A minibinder against a rhodanese-like protein from Actinomycetes

Target sequence: MVVLDQRLLESCRRYVDDMPPRFNYMTSPELAKALESHPDAYFVLDNRTPEAYAAGHIPGAVNMWFKDVLSDSNLALLPRDKTIVIVCWVGHTASQLVALLGLLGFTVAGLQYGMGESPVPDSPRAGWRDLGLPLEKKIG

Starting binder sequence: SDDELEDLMERMARRMGPEDGFEARDQADAILRVFLAAAGQDNPASRRRVNRQFRRVYRRVRAEQ

Backbone model:
């Protein structure tokens, strides 16, 4: 007899039942407006490599490499009182982290299409950089 | 149980609209993979089986709407 982990199942049900219809993603224009209007309500988590982050990221974003986000030290840095907006190159790894952190009880959203400028053919050109939105760079 | 997993699939399918992008599908896939991992079954064959089941559930939910 296969017994499902009941606490995990309840967490998944709660996450799914409580999410808005768009599976907790934001568009780049929505995030840009949100950061301008309510900067203290958001924590932007860039889960790309440190090199990609240094080359250009959303102003104010904090870098946590995808493989390390769930470490004890990184989890301790994540706020419980803000919406964590997770950003990757085009949206795939960010969507995975949205699910994982959401199941852990964080308030999360993914940035639709990520930072953009994907080399993948036929990728939508609607990511942060595709739309010409502001970038911050790490100097040196 | 299989009934509990299918119920979760239905809950997810009801939250997905026809206009939702691949991000919604990626989140659903991630959630389903968490259950496979907890059961010690996170392998390619099991992922394909669960994904086929989810597609069937999704089509059923869409047909009801």
């Amino acid at each position: 007899m296969v017994v499902l982990d009941q606490r995990l199942l309840e967490s998944c049900r709660r996450y799914v039942d409580d999410m808005p219809p768009r599976f907790n993603y934001m568009t780049s224009p929505e995030l840009a407006k949100a950061l301008e209007s309510h900067p203290d309500a958001y924590f932007v988590l860039d889960n790309r490599t440190p090199e990609a982050y240094a080359a250009g990221h959303i102003p104010g974003a904090v870098n946590m490499w995808f493989k390390d986000v769930l470490s004890d030290s990184n989890l301790a840095l994540l706020p419980r009182d803000k919406t964590i907006v997770i950003v990757c190159w085009v949206g795939h790894t960010a969507s995975q982290l949205v699910a994982l952190l959401g199941l852990l009880g964080f308030t999360v959203a993914g940035l639709q299409y990520g930072m953009g400028e994907s080399p993948v053919p036929d990728s939508p050109r609607a990511g942060w950089r595709d739309l010409g939105l502001p970038l911050e760079k790490k100097i040196g | 149980s299989d009934d509990e997993l299918e119920d979760l699939m239905e809950r997810m399918a009801r939250r997905m609209g026809p206009e939702d992008g691949f991000e919604a599908r990626d989140q659903a896939d991630a959630i389903l993979r968490v259950f496979l991992a907890a059961a010690g079954q996170d392998n390619p064959a099991s992922r394909r089986r669960v994904n086929r089941q989810f597609r069937r559930v999704y089509r059923r939910v869409r047909a009801e709407q």

The site runs from the target's N-terminal helix, with Leu8, Leu9, Cys12 and Val16, past the loop bearing Phe23, to a more polar patch around His92 and Tyr113. The binder's first helix follows the N-terminal helix, while its second reaches across from that patch. All structures and binding effects here are predictions and could be mistaken. The baseline is the best design so far.

The first trial changes phenylalanine 35 to glycine and alanine 38 to isoleucine, both in the second helix, and predicted affinity falls. The binder's Phe35 covers target Leu4, Leu8, Leu9 and Cys12, while Ala38 only grazes that leucine at position 8. The variant has no reliable pose. Glycine removes a hydrophobic side chain and tends to weaken helices, but the edits cannot be separated.

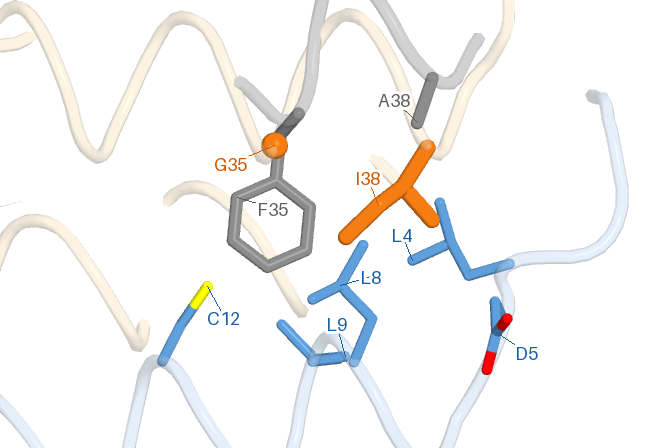
Phenylalanine 35 to glycine and alanine 38 to isoleucine near target Leu4, Leu8, Leu9 and Cys12, with old side chains gray, new ones orange and target residues blue. Only one of the repeated predictions is pictured each time, with dashes for its possible hydrogen bonds; the description keeps to bonds found in a majority of the models.

Under arginine 11 to tyrosine and arginine 15 to isoleucine, in the first helix, computed affinity moves downward. Tyr11 hydrogen-bonds to target Asp17 but cannot replace the arginine's salt bridge. Ile15 touches target Val16, giving up hydrogen bonds to the Val16 and Met19 backbone and contact with Phe23. Those lost polar links plausibly explain the drop.

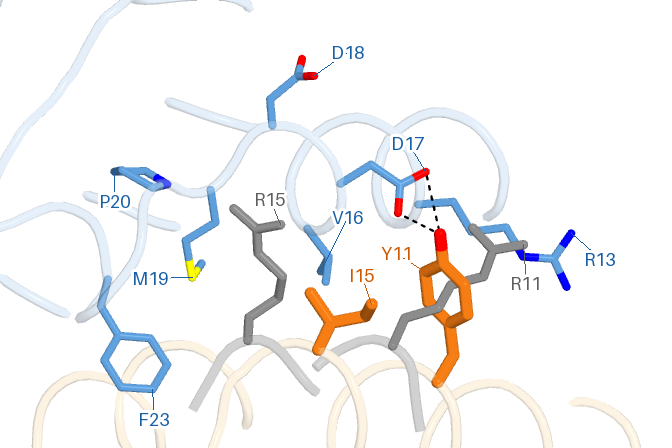
Arginine 11 to tyrosine and arginine 15 to isoleucine beside target Val16, Asp17 and Met19.

With arginine 11 to glutamate and alanine 24 to serine, expected affinity decreases. No dependable pose emerges. Glutamate could in principle pair with nearby target Arg13, but it would also face Asp17, the arginine's partner. Serine, in the second helix, adds polarity where alanine meets target Phe23. Either could be costly.

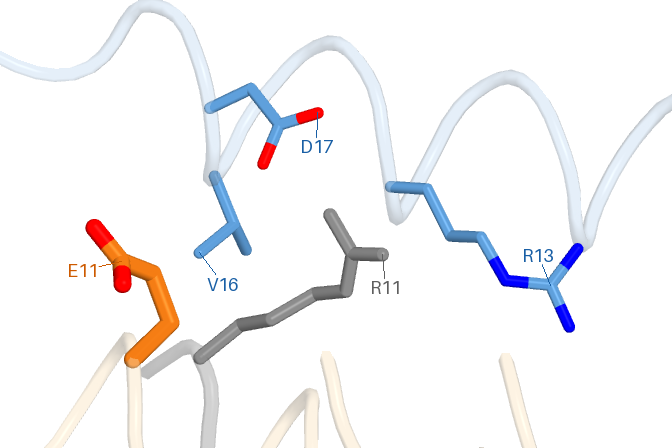
Arginine 11 to glutamate near target Arg13 and Asp17.

Against the baseline, alanine 24 to asparagine with alanine 38 to glycine likely loses on predicted binding. Asn24 trades target Phe23 for Tyr25, and the binder's Gln27 shifts its hydrogen bond from the target's Phe23 backbone to that of Asn24. Gly38 still just brushes target Leu8. Crowding near the loop or a looser helix could be responsible.

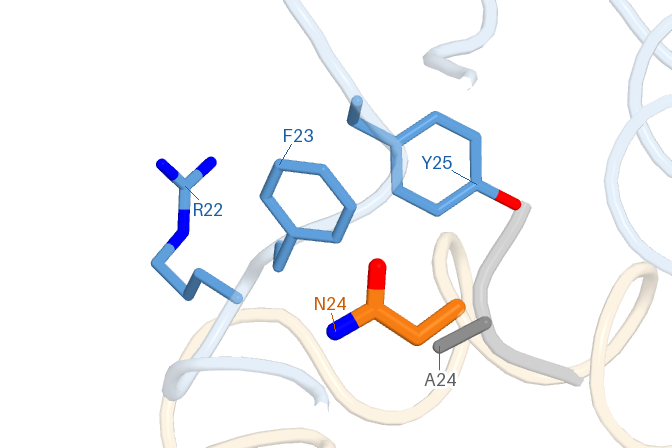
Alanine 24 to asparagine near target Phe23 and Tyr25.

For leucine 8 to tyrosine, in the first helix, modelled affinity falls. The ring keeps leucine's contact with target Cys12 and adds Val16, but the binder's Glu23 loses its hydrogen bond to the target's Tyr113 backbone, and Gln27 its packing against target Phe23. The extra bulk seems to disturb how the second helix sits.

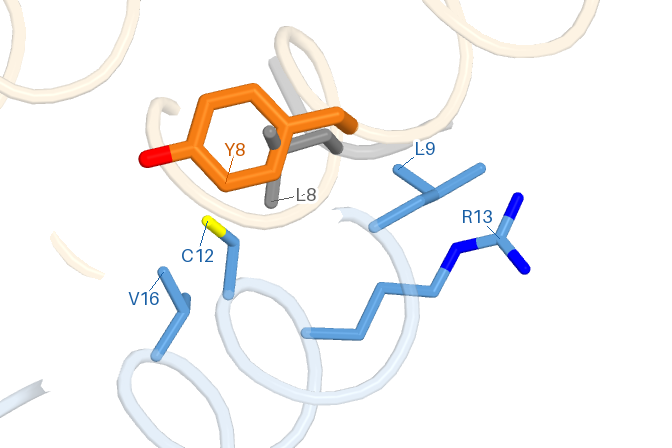
Leucine 8 to tyrosine beside target Cys12 and Val16.

Under arginine 15 to tyrosine and aspartate 26 to glutamine, predicted affinity moves downward. Tyr15 on the binder still lies against target Met19 and Phe23, but without the backbone hydrogen bonds. Gln26, in the second helix, exchanges a hydrogen bond to target His92 for one to Gln96. Keeping the packing apparently does not make up for the altered polar contacts.

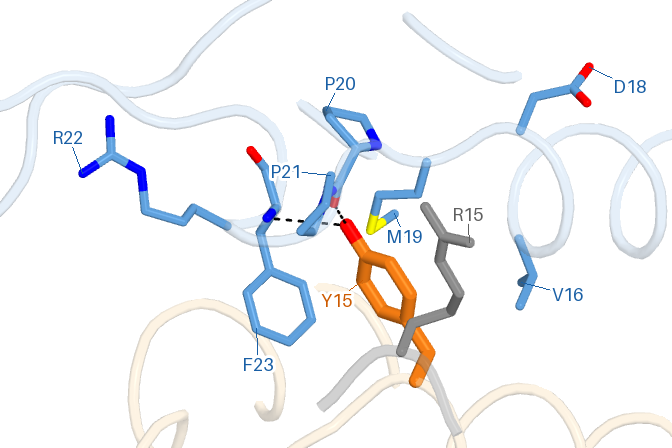
Arginine 15 to tyrosine beside target Val16, Met19 and Phe23.

With alanine 30 to glutamine, midway along the second helix, computed affinity is roughly maintained. The longer side chain extends from target Gln96 to Ala99 and Leu100. There seems to be room here but little reward for a polar group, and the baseline keeps alanine.

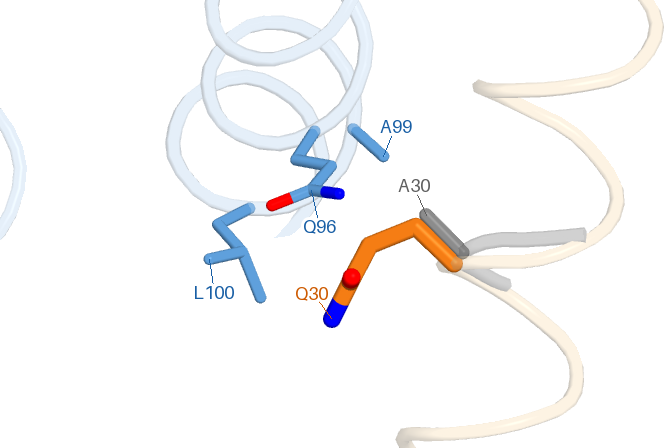
Alanine 30 to glutamine beside target Gln96, Ala99 and Leu100.

Against the baseline, phenylalanine 22 to tyrosine with alanine 38 to arginine likely wins on predicted binding. At the start of the second helix, Tyr22 keeps the ring against target His92 and Tyr113, reaches Arg125 and hydrogen-bonds to the Val90 backbone. At the far end, Arg38 turns a marginal contact into packing against target Leu8 and a salt bridge with Asp5. Each finds a suitable polar partner, so either may deserve the credit. Both enter the baseline.

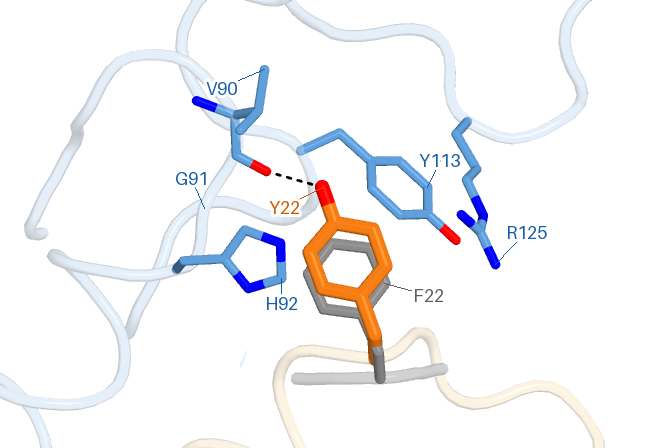
Phenylalanine 22 to tyrosine among target Val90, His92, Tyr113 and Arg125.

For methionine 16 to phenylalanine, in the connecting loop, with glutamate 23 to asparagine, expected affinity falls. Phe16 meets target Met19 instead of Phe23, which the binder's Met12 and Arg15 also leave. The shorter Asn23 bonds to target Ser95 but abandons Gly91, Gln112 and the Tyr113 backbone. Both regions appear to suffer.

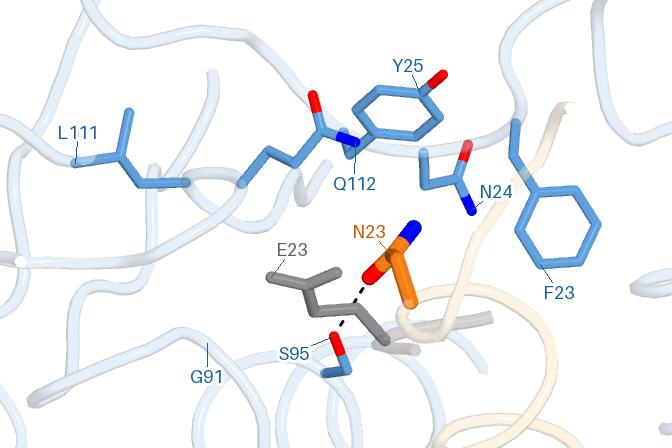
Glutamate 23 to asparagine near target Tyr25, Ser95 and Gln112.

Under valine 34 to leucine, in the second helix, modelled affinity moves upward. Both side chains rest against target Leu8, so the contacts alone do not explain the gain. Leucine may fill the space better, and it generally suits helices better than valine. It is carried forward.

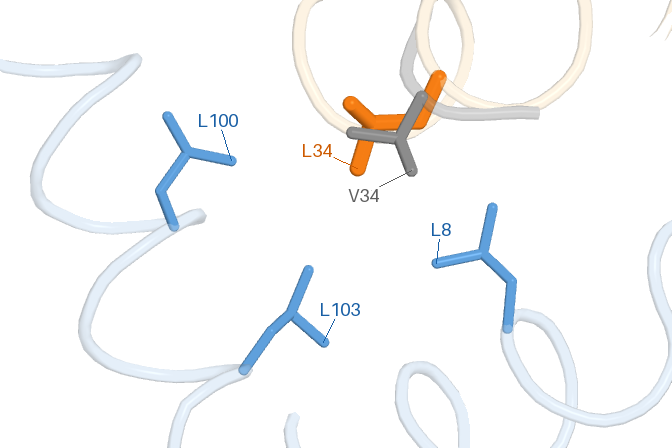
Valine 34 to leucine near target Leu8, Leu100 and Leu103.

With aspartate 2 to asparagine, at the start of the first helix, predicted affinity is about maintained. Aspartate has no steady partner and asparagine merely grazes target Met1, so this charge seems peripheral. The baseline is unchanged.

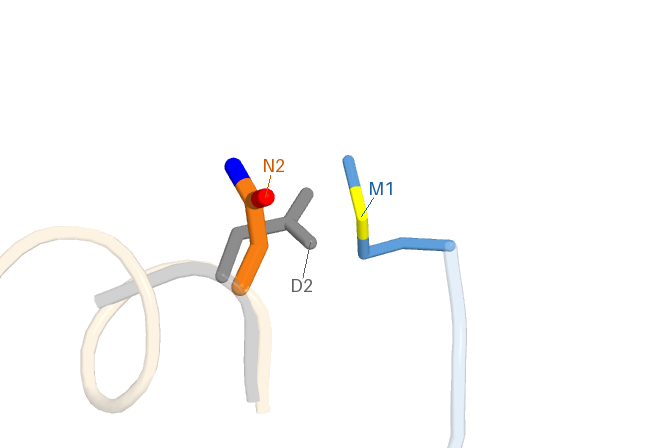
Aspartate 2 to asparagine near target Met1.

Against the baseline, isoleucine 31 to glutamate with phenylalanine 35 to tryptophan likely loses on predicted binding, and heavily. No credible pose is found. The binder's Ile31 sits among target Cys12, Tyr15 and Ala99, a poor place to bury a charge, and tryptophan may overfill the neighbouring leucine patch.

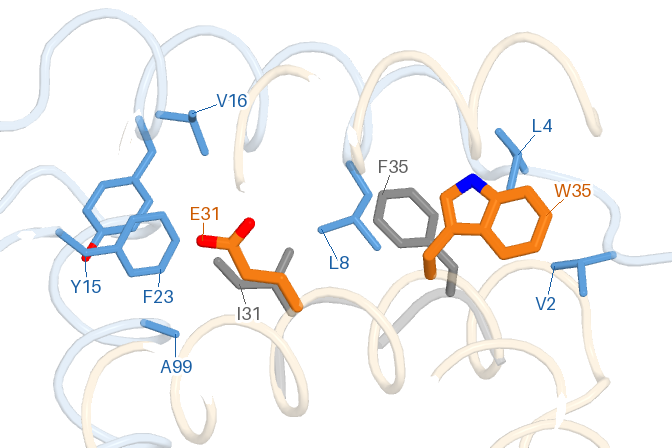
Isoleucine 31 to glutamate and phenylalanine 35 to tryptophan, laid onto the baseline's pose near target Leu4, Leu8, Tyr15 and Ala99.

For serine 1 to methionine with arginine 15 to isoleucine, computed affinity falls. The binder's new N-terminal side chain settles against target Leu4. Ile15 touches target Val16, Met19 and Phe23 but cannot hydrogen-bond to the backbone there. That loss recurs with each replacement of Arg15, which makes it a good suspect, although always alongside another edit.

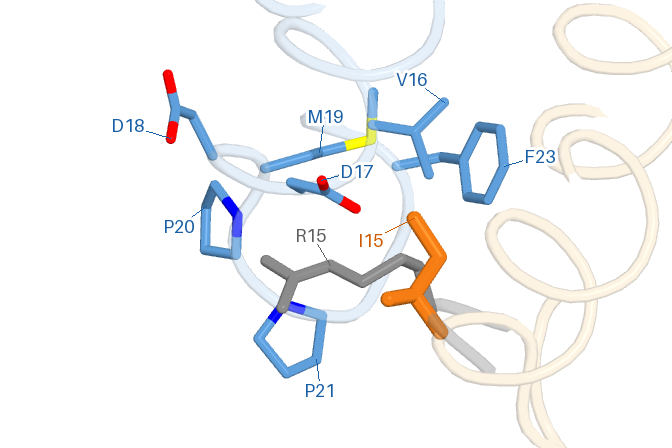
Arginine 15 to isoleucine beside target Val16, Met19 and Phe23.

Under glycine 21 to aspartate, in the connecting loop, expected affinity hardly moves. Where glycine only skims target Gln112 and Tyr113, aspartate hydrogen-bonds to Tyr113 and forms a salt bridge with Arg125. The cost of shedding water may offset these links. The baseline stands.

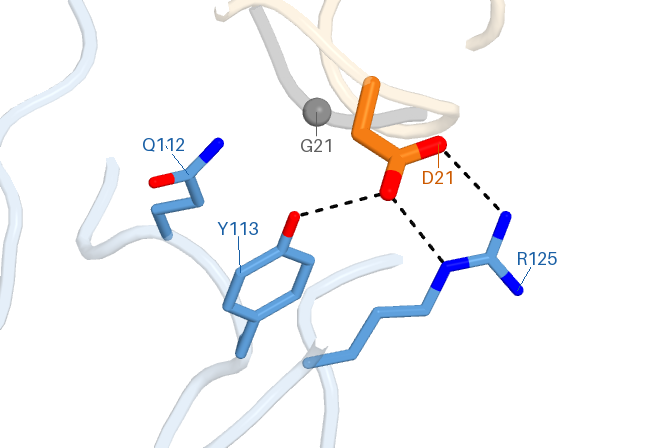
Glycine 21 to aspartate beside target Tyr113 and Arg125.

With tyrosine 22 to phenylalanine and alanine 28 to lysine, modelled affinity decreases sharply. The ring stays against target His92 and Tyr113 but loses its hydrogen bond to the Val90 backbone. Lys28, in the second helix, has no steady contact where alanine touches target Phe23. This fits a useful hydroxyl at 22, but the lysine could equally account for the drop.

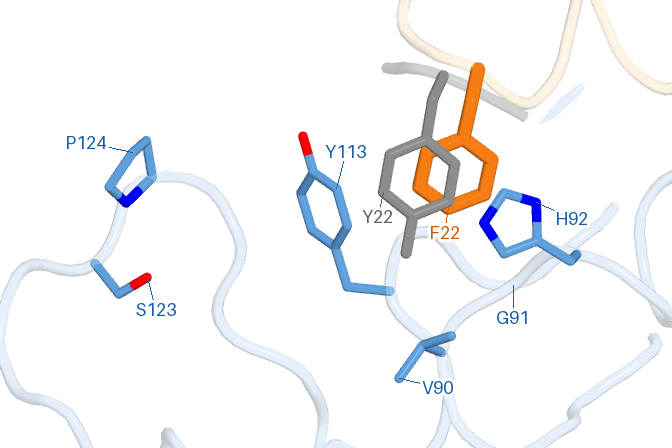
Tyrosine 22 to phenylalanine among target Val90, His92 and Tyr113.

Against the baseline, phenylalanine 35 to tyrosine likely loses on predicted binding by a wide margin. The ring retains target Leu4 and Leu9 but leaves Leu8 and Cys12. Since only a hydroxyl is added, the patch probably lacks either the room or a polar partner for it.

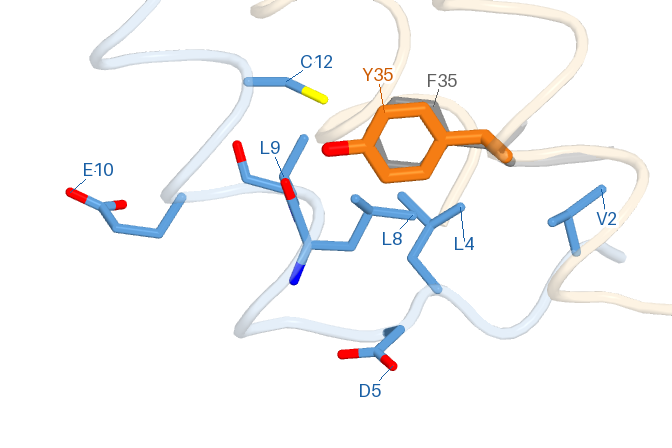
Phenylalanine 35 to tyrosine among target Leu4, Leu8, Leu9 and Cys12.

For leucine 8 to alanine with methionine 12 to tryptophan, both in the first helix, computed affinity falls steeply. Alanine gives up target Cys12 and Arg13 and scarcely reaches Leu9. Tryptophan adds target Tyr15 and Met19 to methionine's Val16 and Phe23, but the binder's Asp7 loses its salt bridge with target Arg13. A hollow beside a bulge may unseat the helix.

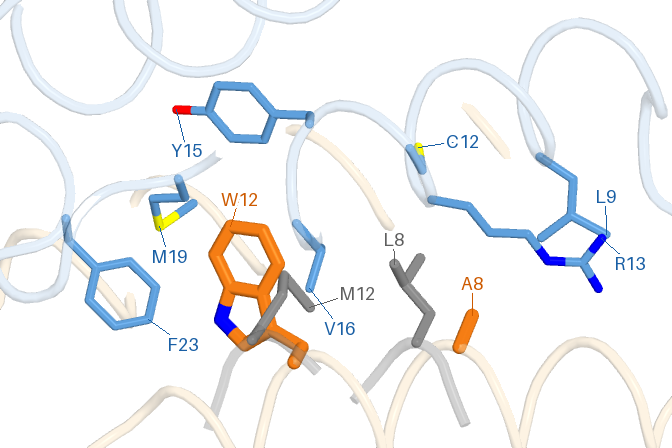
Leucine 8 to alanine and methionine 12 to tryptophan near target Cys12, Val16 and Phe23.

Under glycine 21 to aspartate and phenylalanine 35 to leucine, predicted affinity moves upward. Asp21 again hydrogen-bonds to target Tyr113. Leu35 lets go of target Leu4 but keeps Leu8, Leu9 and Cys12. Because aspartate alone ties with this same baseline, the gain probably comes from leucine, by itself or in combination, perhaps as an easier fit than the rigid ring. Both edits are kept.

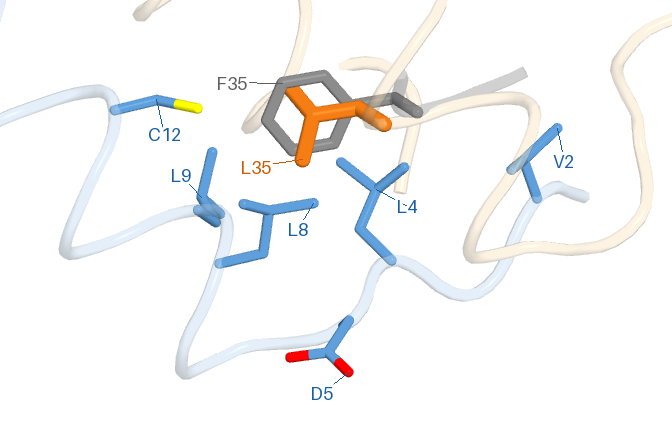
Phenylalanine 35 to leucine among target Leu8, Leu9 and Cys12.

That variant is the best overall, carrying Asp21, Tyr22, Leu34, Leu35 and Arg38. Its modelled interface is confident, and it is predicted to bind far better than the starting design.

Final binder sequence: SDDELEDLMERMARRMGPEDDYEARDQADAILRLLLARAGQDNPASRRRVNRQFRRVYRRVRAEQ

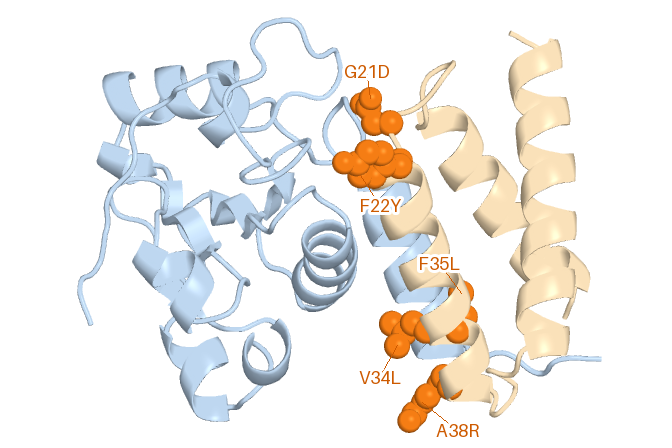
The final complex, with the target pale blue, the binder pale orange and side chains that differ from the start as orange spheres.

The predictions favor medium-sized aliphatic side chains along the target's N-terminal helix: leucine at binder positions 8, 34 and 35, with Ile31 and Met12 retained. Position 35 appears especially selective, as tyrosine fares badly on its own, and variants with glycine or tryptophan also lose. Around target Phe23, the models prefer keeping Met16 and the small alanines at 24 and 28, though those positions change only in paired edits.

At the margins, the favored binder residues have matching polar partners on the target: Arg11 with Asp17, Arg15 with the Met19 backbone, Tyr22 with the Val90 backbone, Glu23 with the Tyr113 backbone, Asp26 with His92 and Arg38 with Asp5. Their individual contributions remain unresolved, while the edits at 2, 21 and 30 make little difference alone. What the predictions discourage is extra bulk or polarity in the hydrophobic core, and trading these hydrogen bonds for more contact area.